An aspartate on a helix, with small and nonpolar side chains around it, marked the modelled binding site on a DUF5133 domain-containing protein from Streptomyces. The binder was a 120-residue nanobody, and its variants were ranked in a series, each against the current lead. All structures and binding outcomes here were computed predictions, and none was measured.

Target sequence, possibly one domain of the protein: MLVVPDPKIVRGLLTRYACLRIAFAENEGRERARELEDVSYTLCITMGARTVDDAVAAADTLLVAQAAGRGRVQEPDGGDGLPTSPADCPAPGDIPSVAP

Starting nanobody: EVQLVESGGGVVQPGGSLRLSCAASGFTIRGYILYWYRQAAGIERELIASIFRSGITAYVDSVKGRFTISRDNSENTMYLQMNSLRAEDTGLYYCAAQRYYSPTSTPLYWGQGTLVTVSS

The two are predicted to dock like this:
């Protein structure tokens, strides 16, 4: 029986997918293509989806729903414990644009 | 009728900043992945930044640390903050929007573009 995926894992996967997709579009490479295929497959399995587009939609929906629930407890006493810092592609000085 | 309208382009000196806006009408951006593309003269249009419904973002290496994509669902508008601009950033900037379920992953809607010129 498949339970609801851990949002931390889903965020990591979707972030990696987003970074690899844009990197592959800029500079095609065999290693980049394989990495993109791997994360896409893992995302599909994790979300129970047949296509990567459906997996991305489901993952994004899950994360949107998690943020809405967290909005009620947005004042953690330093004890959220969840590494919600985005697992973005490394970038000097880059700031994630959405953190509501 | 569905439209994306870019604004905020202009002429700036190297090292300057610009903020581009992409206002949507005829649909609600909340359900969409949003993109910025740019096209320099004689070059193919390239994807430079993306932002998902959840707020996850990604950038090409050439703009990381200088550009920030953001969305405001309540204003139905996406933004691109462009800092430390360089001559190679000159070009037409397009916003685009995509639904999750797309057979080709090709953006469904495109804007007409706003021109950014970086020159001394």
């Amino acid at each position: 029986m498949l339970v609801v995926p851990d949002p931390k894992i889903v965020r990591g996967l979707l972030t990696r997918y987003a970074c690899l997709r844009i990197a592959f579009a800029e500079n095609e490479g065999r290693e980049r293509a394989r990495e993109l295929e791997d994360v896409s497959y893992t995302l599909c399995i994790t979300m129970g989806a047949r296509t990567v587009d459906d997996a991305v939609a489901a993952a994004d929906t899950l994360l949107v729903a998690q943020a809405a629930g967290r909005g009620r407890v947005q004042e953690p006493d330093g004890g959220d414990g969840l590494p919600t810092s985005p697992a973005d592609c490394p970038a000097p000085g880059d700031i994630p644009s959405v953190a509501p | 009728e569905v439209q994306l309208v870019e604004s905020g382009g202009g002429v700036v000196q190297p090292g300057g900043s610009l903020r581009l806006s992409c206002a949507a009408s005829g649909f609600t951006i909340r359900g969409y992945i949003l993109y910025w593309y740019r096209q320099a003269a004689g070059i193919e249009r390239e994807l430079i930044a993306s932002i998902f419904r959840s707020g996850i973002t990604a950038y090409v290496d050439s703009v990381k640390g200088r550009f920030t994509i953001s969305r405001d669902n309540s204003e139905n508008t996406m933004y691109l903050q462009m800092n430390s601009l360089r001559a190679e950033d000159t070009g037409l900037y397009y916003c685009a929007a995509q639904r999750y379920y797309s057979p080709t992953s090709t953006p469904l809607y495109w804007g007409q573009g706003t021109l950014v010129t970086v020159s001394s």

Numbering runs sequentially along each chain, without an antibody scheme, and mutations always refer to the binder. In the starting model, CDR2 lay across the target's Leu14, Ala18 and Asp60, CDR3 reached Asp60 and Arg21, and the framework met Ile22.

## Trial 1: F52A/A58F

Introducing F52A/A58F was predicted to lower binding greatly. In CDR2, Phe52 had covered the target's Leu14, Ala18, Val56 and Asp60, while Ala58 sat against target Ala18 and Cys19. The variant could not be placed reliably. Losing one ring may have left a gap, and adding the other may have caused crowding.

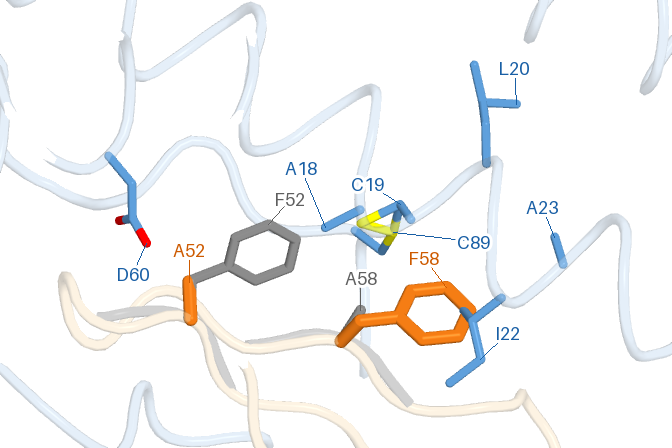
F52A/A58F overlaid on the earlier pose, with old side chains gray, new ones orange and target residues, including Ala18, Cys19 and Asp60, blue. Each close-up shows one of several predicted models, with close polar atoms joined by dashes; the description keeps to bonds found in a majority of the models.

## Trial 2: S54F

Per the model, S54F probably impaired recognition of the target severely. Ser54 in CDR2 had hydrogen-bonded to the target's Asp60 through both backbone and side chain, and touched its Leu63. No dependable pose remained, plausibly because phenylalanine lacks the hydroxyl and needs much more room.

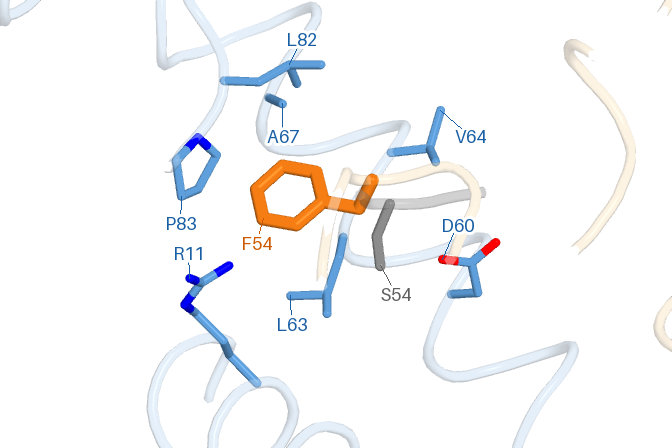
S54F beside target Asp60, Leu63 and Val64.

## Trial 3: I56Q

The change was I56Q, and the predicted hold on the target was far looser. Ile56 in CDR2 had rested on the target's Arg11, Leu14 and Thr15. With glutamine the binding mode became uncertain, suggesting that a polar amide was a poor cover for this helix face.

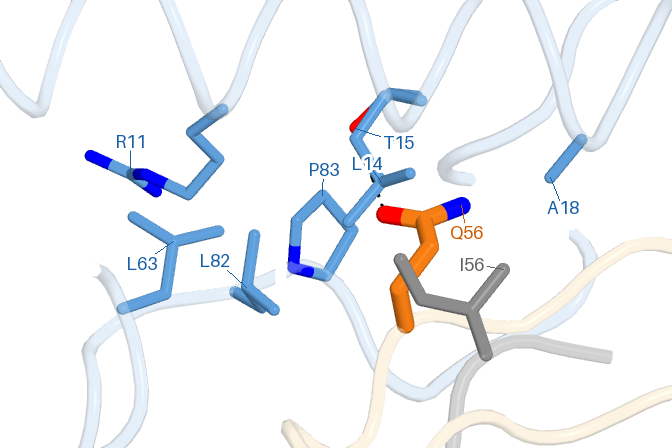
I56Q near target Arg11, Leu14 and Thr15.

## Trial 4: R30S/L108D

Introducing R30S/L108D was predicted to raise binding, and this variant became the current lead. Neither position 30 in CDR1 nor 108 in CDR3 touched the target consistently, before or after. The binder became more negative and its pose shifted, but the contacts did not explain the gain.

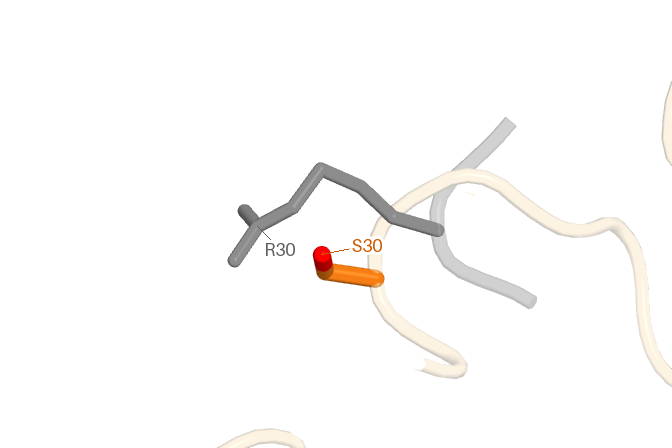
R30S, with no target residue close enough to draw.

## Trial 5: A58Y/Y59Q

Per the model, A58Y/Y59Q probably weakened recognition sharply. In CDR2, Ala58 had fitted against target Ala18 and Cys19, while Tyr59 only grazed target Ile22. No convincing pose emerged. As in trial 1, a ring at 58 may have been too bulky, although neither trial tested it alone.

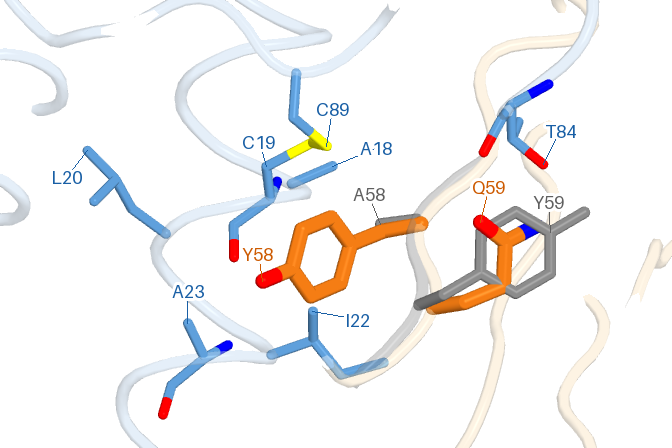
A58Y/Y59Q overlaid on the earlier pose near target Ala18, Cys19 and Ile22.

## Trial 6: I56L

With I56L, the computed hold on the target was looser. Leucine kept contact with target Leu14 and Thr15 but lost Arg11, and the binder's Arg53 stopped packing against target Asp60. Since the two isomers are similarly hydrophobic, side-chain shape appeared to matter here too.

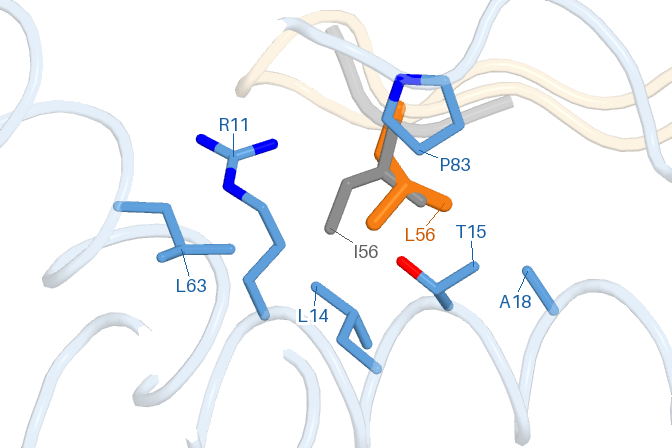
I56L beside target Arg11, Leu14 and Thr15.

## Trial 7: F52Y

Introducing F52Y was predicted to lower binding by a wide margin. The binder's Phe52 had bridged target Leu14, Ala18, Val56 and Asp60, and the variant had no trustworthy pose. A hydroxyl can be costly to bury, but any such cost might have depended on the neighbouring residues.

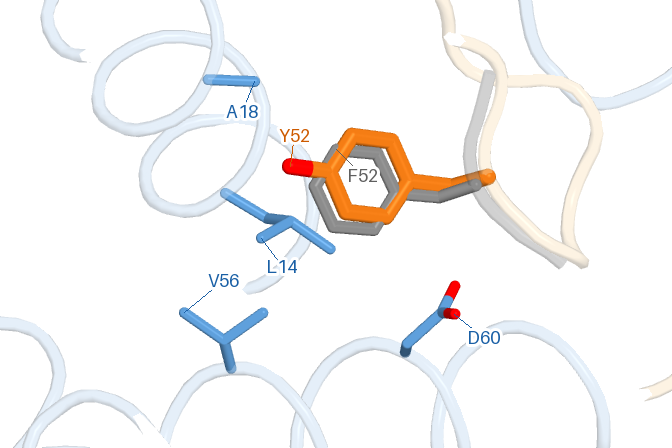
F52Y overlaid on the earlier pose among target Leu14, Ala18, Val56 and Asp60.

## Trial 8: F52Y/R53E

Per the model, F52Y/R53E probably enhanced recognition, and both mutations joined the current lead. Tyr52 kept the partners of the old phenylalanine. Glu53 preserved the backbone hydrogen bond to target Asp60, gave up arginine's packing there and its bond to target Thr61, and leaned on target Val64.

Set against trial 7, R53E turned a large predicted loss into a gain, though it was never tried alone. The contacts did not show why, and charge pairing would hardly favor a glutamate near an aspartate.

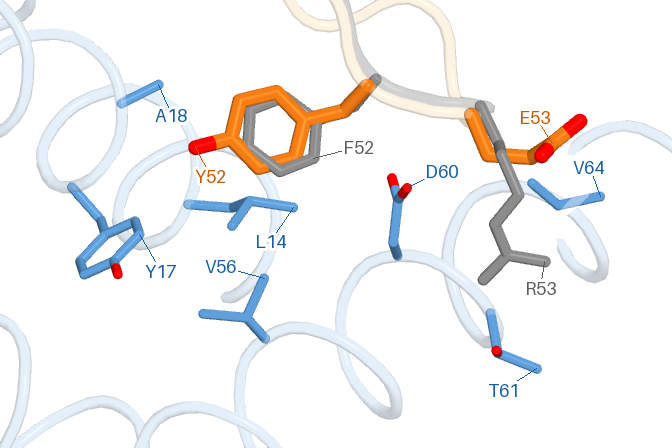
F52Y/R53E with target Leu14, Asp60, Thr61 and Val64.

## Trial 9: Y100S

The change was Y100S, and the predicted hold was tighter, so it was carried forward. Tyr100 in CDR3 had lain on target Val56, Ala57 and Asp60, hydrogen-bonding to the last. Serine only brushed target Asp53, but the binder's Tyr101 now made those same contacts and gained backbone hydrogen bonds to target Tyr17 and Asp53. The smaller residue probably let the loop settle differently. In CDR2, Ile56 gained target Leu63, while Tyr52 lost target Val56.

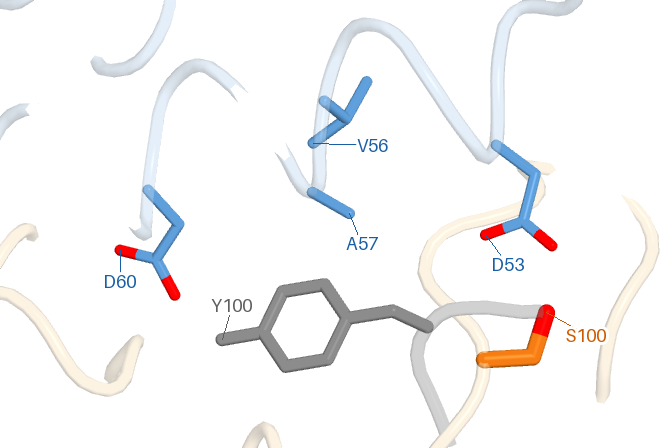
Y100S near target Asp53, Val56, Ala57 and Asp60.

## Trial 10: E53K/P103Y

Introducing E53K/P103Y was predicted to lower binding. Lys53 kept the backbone bond to target Asp60 but left Val64, and CDR3 position 103 traded target Val52 for Arg21. The binder's Tyr101 lost its backbone bonds, which may have outweighed new contacts such as a bond from Ser102 to target Asp53. Either mutation could have been responsible.

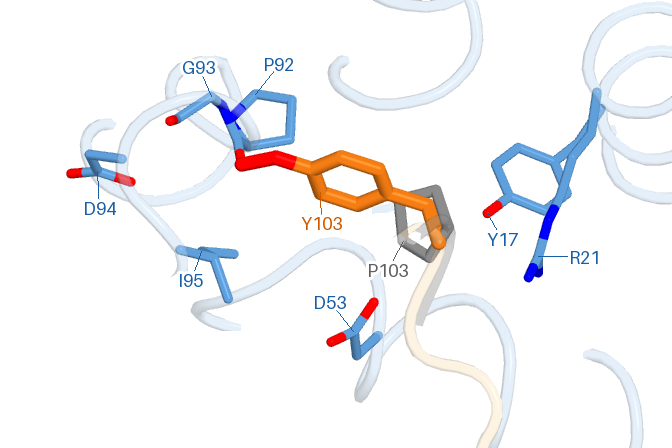
P103Y near target Tyr17, Arg21 and Asp53, with the old binder overlaid on the new pose.

## Trial 11: S54F/Y101F

Per the model, S54F/Y101F probably impaired recognition greatly. Each mutation removed a hydroxyl that had bonded to target Asp60, although the backbone bond from position 54 survived. The binder's Tyr52, Glu53 and Ile56 also lost some packing. New hydrogen bonds to target Arg21 and Asp53 apparently could not replace what was lost around Asp60.

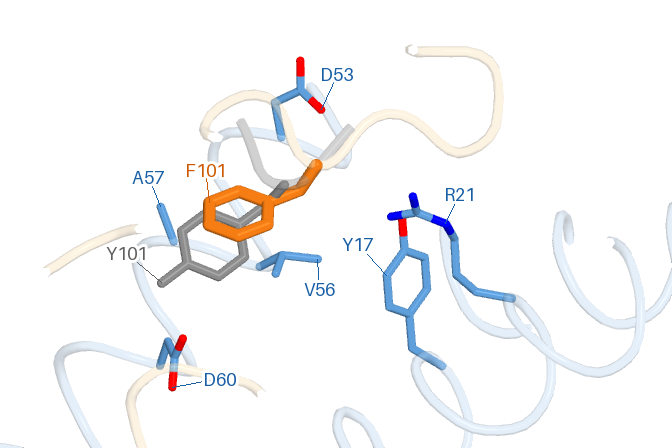
Y101F among target Tyr17, Arg21, Asp53 and Asp60.

## Trial 12: S50R

With S50R, the modelled hold was much looser. Ser50 in CDR2 had made only glancing contact with target Ala18 and Ile22, and the variant found no reliable placement. The serine may have occupied a space too tight for a long, charged side chain.

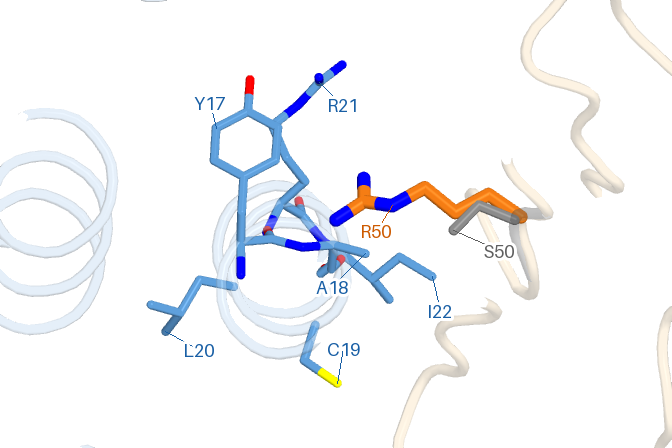
S50R overlaid on the earlier pose near target Ala18, Arg21 and Ile22.

## Trial 13: Y35W/S102V

Introducing Y35W/S102V was predicted to reduce binding. In CDR1, Trp35 pressed against target Arg21, which tyrosine had scarcely reached. In CDR3, Val102 kept serine's contact with target Asp53 and added a backbone bond to Arg21. These added contacts did not account for the decline.

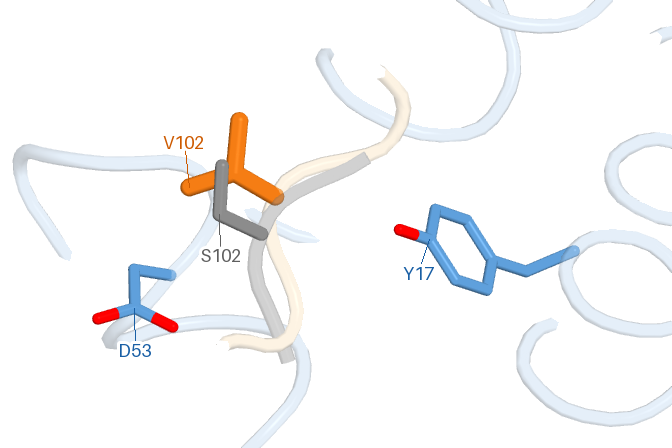
S102V beside target Tyr17 and Asp53.

## Trial 14: Y52I/E53P

Per the model, Y52I/E53P probably damaged recognition badly. Ile52 retained target Leu14 but lost Ala18 and Asp60. Pro53, which has no backbone NH to donate, touched target Asp60 without the former hydrogen bond. Both losses plausibly contributed, despite extra CDR3 contacts with target Arg21 and Asp53.

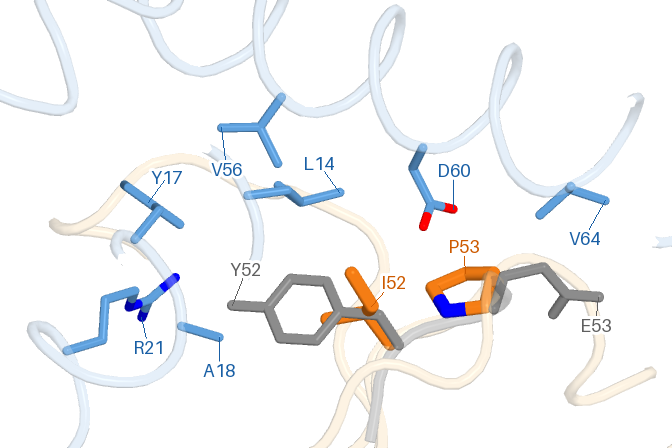
Y52I/E53P with target Leu14, Ala18, Asp60 and Val64.

## Trial 15: G55F

The change was G55F, and the predicted hold was neither clearly tighter nor looser, so the current lead stayed. Gly55 in CDR2 had no lasting target contact, and phenylalanine merely skimmed target Pro83 and Thr84. The binder's Tyr101 added packing on target Asp53. There seemed to be room for a ring, but little for it to grip.

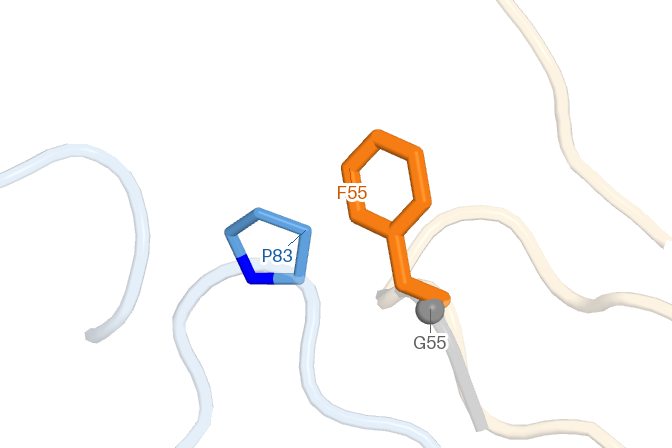
G55F near target Pro83.

## Trial 16: I56N/P103W

Introducing I56N/P103W was predicted to lower binding steeply. The binder's Ile56 had covered target Leu14, Thr15 and Leu63, and its Pro103 had met target Val52. The variant's pose was unresolved. A polar amide at 56 echoed trial 3, though the bulky tryptophan may have shared the blame.

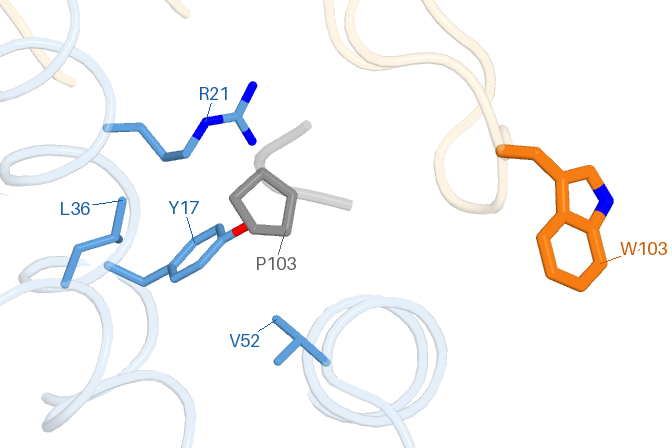
P103W overlaid on the earlier pose near target Tyr17, Arg21, Leu36 and Val52.

## Trial 17: I56K/Y101W

Per the model, I56K/Y101W probably impaired recognition severely, and no credible pose was found. Lysine put a charge where isoleucine had met target Leu14 and Leu63. Tryptophan enlarged the ring that had lain on target Val56 and Ala57 and removed the hydroxyl bonded to Asp60. Their effects could not be separated.

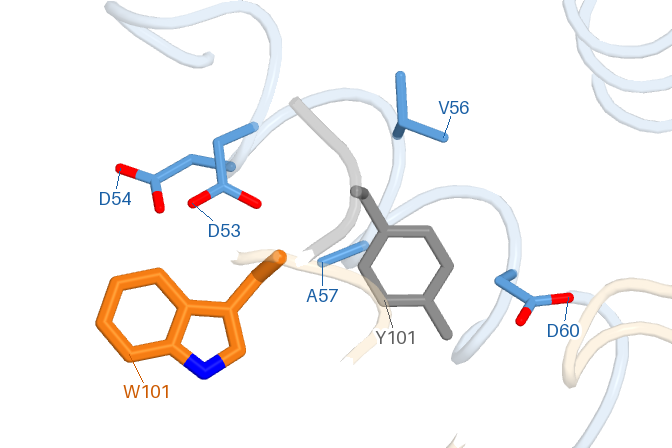
Y101W overlaid on the earlier pose near target Asp53, Val56, Ala57 and Asp60.

## Trial 18: Y35W

With Y35W alone, the computed hold was about unchanged, and the mutation was not kept. Trp35 again made fuller contact with target Arg21. The binder's Lys64 gained a bond to the backbone of target Ala87, and its Tyr101 a backbone bond to Arg21. This pointed to S102V, alone or in combination, as the cost in trial 13, perhaps because valine suited the charged Asp53 less well.

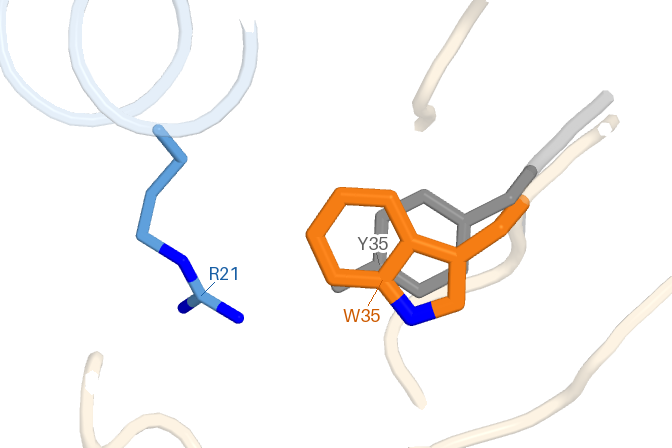
Y35W beside target Arg21.

## The final design

The best design was that of trial 9, carrying R30S/F52Y/R53E/Y100S/L108D. Its predicted binding ranked far above the start, and its interface was modelled with confidence.

Final nanobody: EVQLVESGGGVVQPGGSLRLSCAASGFTISGYILYWYRQAAGIERELIASIYESGITAYVDSVKGRFTISRDNSENTMYLQMNSLRAEDTGLYYCAAQRSYSPTSTPDYWGQGTLVTVSS

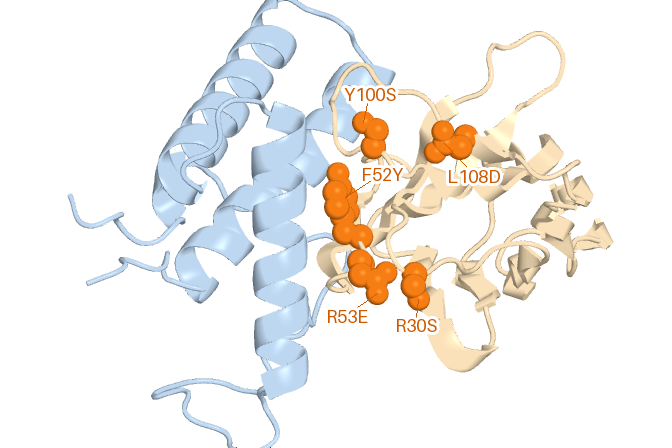
The final complex, with the target pale blue, the binder pale orange and side chains that differ from the start as orange spheres.

The predictions favored a binder that surrounded the target's Asp60 with hydrogen-bond donors: the backbone at 53 and 54, and the hydroxyls of Ser54 and Tyr101. Around these, they favored isoleucine at 56 against target Leu14 and Thr15, and an aromatic ring at 52, with tyrosine beneficial only alongside Glu53. In CDR3 they preferred a small serine at 100, with Tyr101 bonded to target Tyr17 and Asp53, and, less certainly, Ser102 and Pro103.

They disfavored polar residues or even leucine at 56, bulk at 50, 54 and probably 58, and changes that removed donors to Asp60. Larger rings at 35 and 55 were tolerated, but their added contacts brought no predicted gain in binding.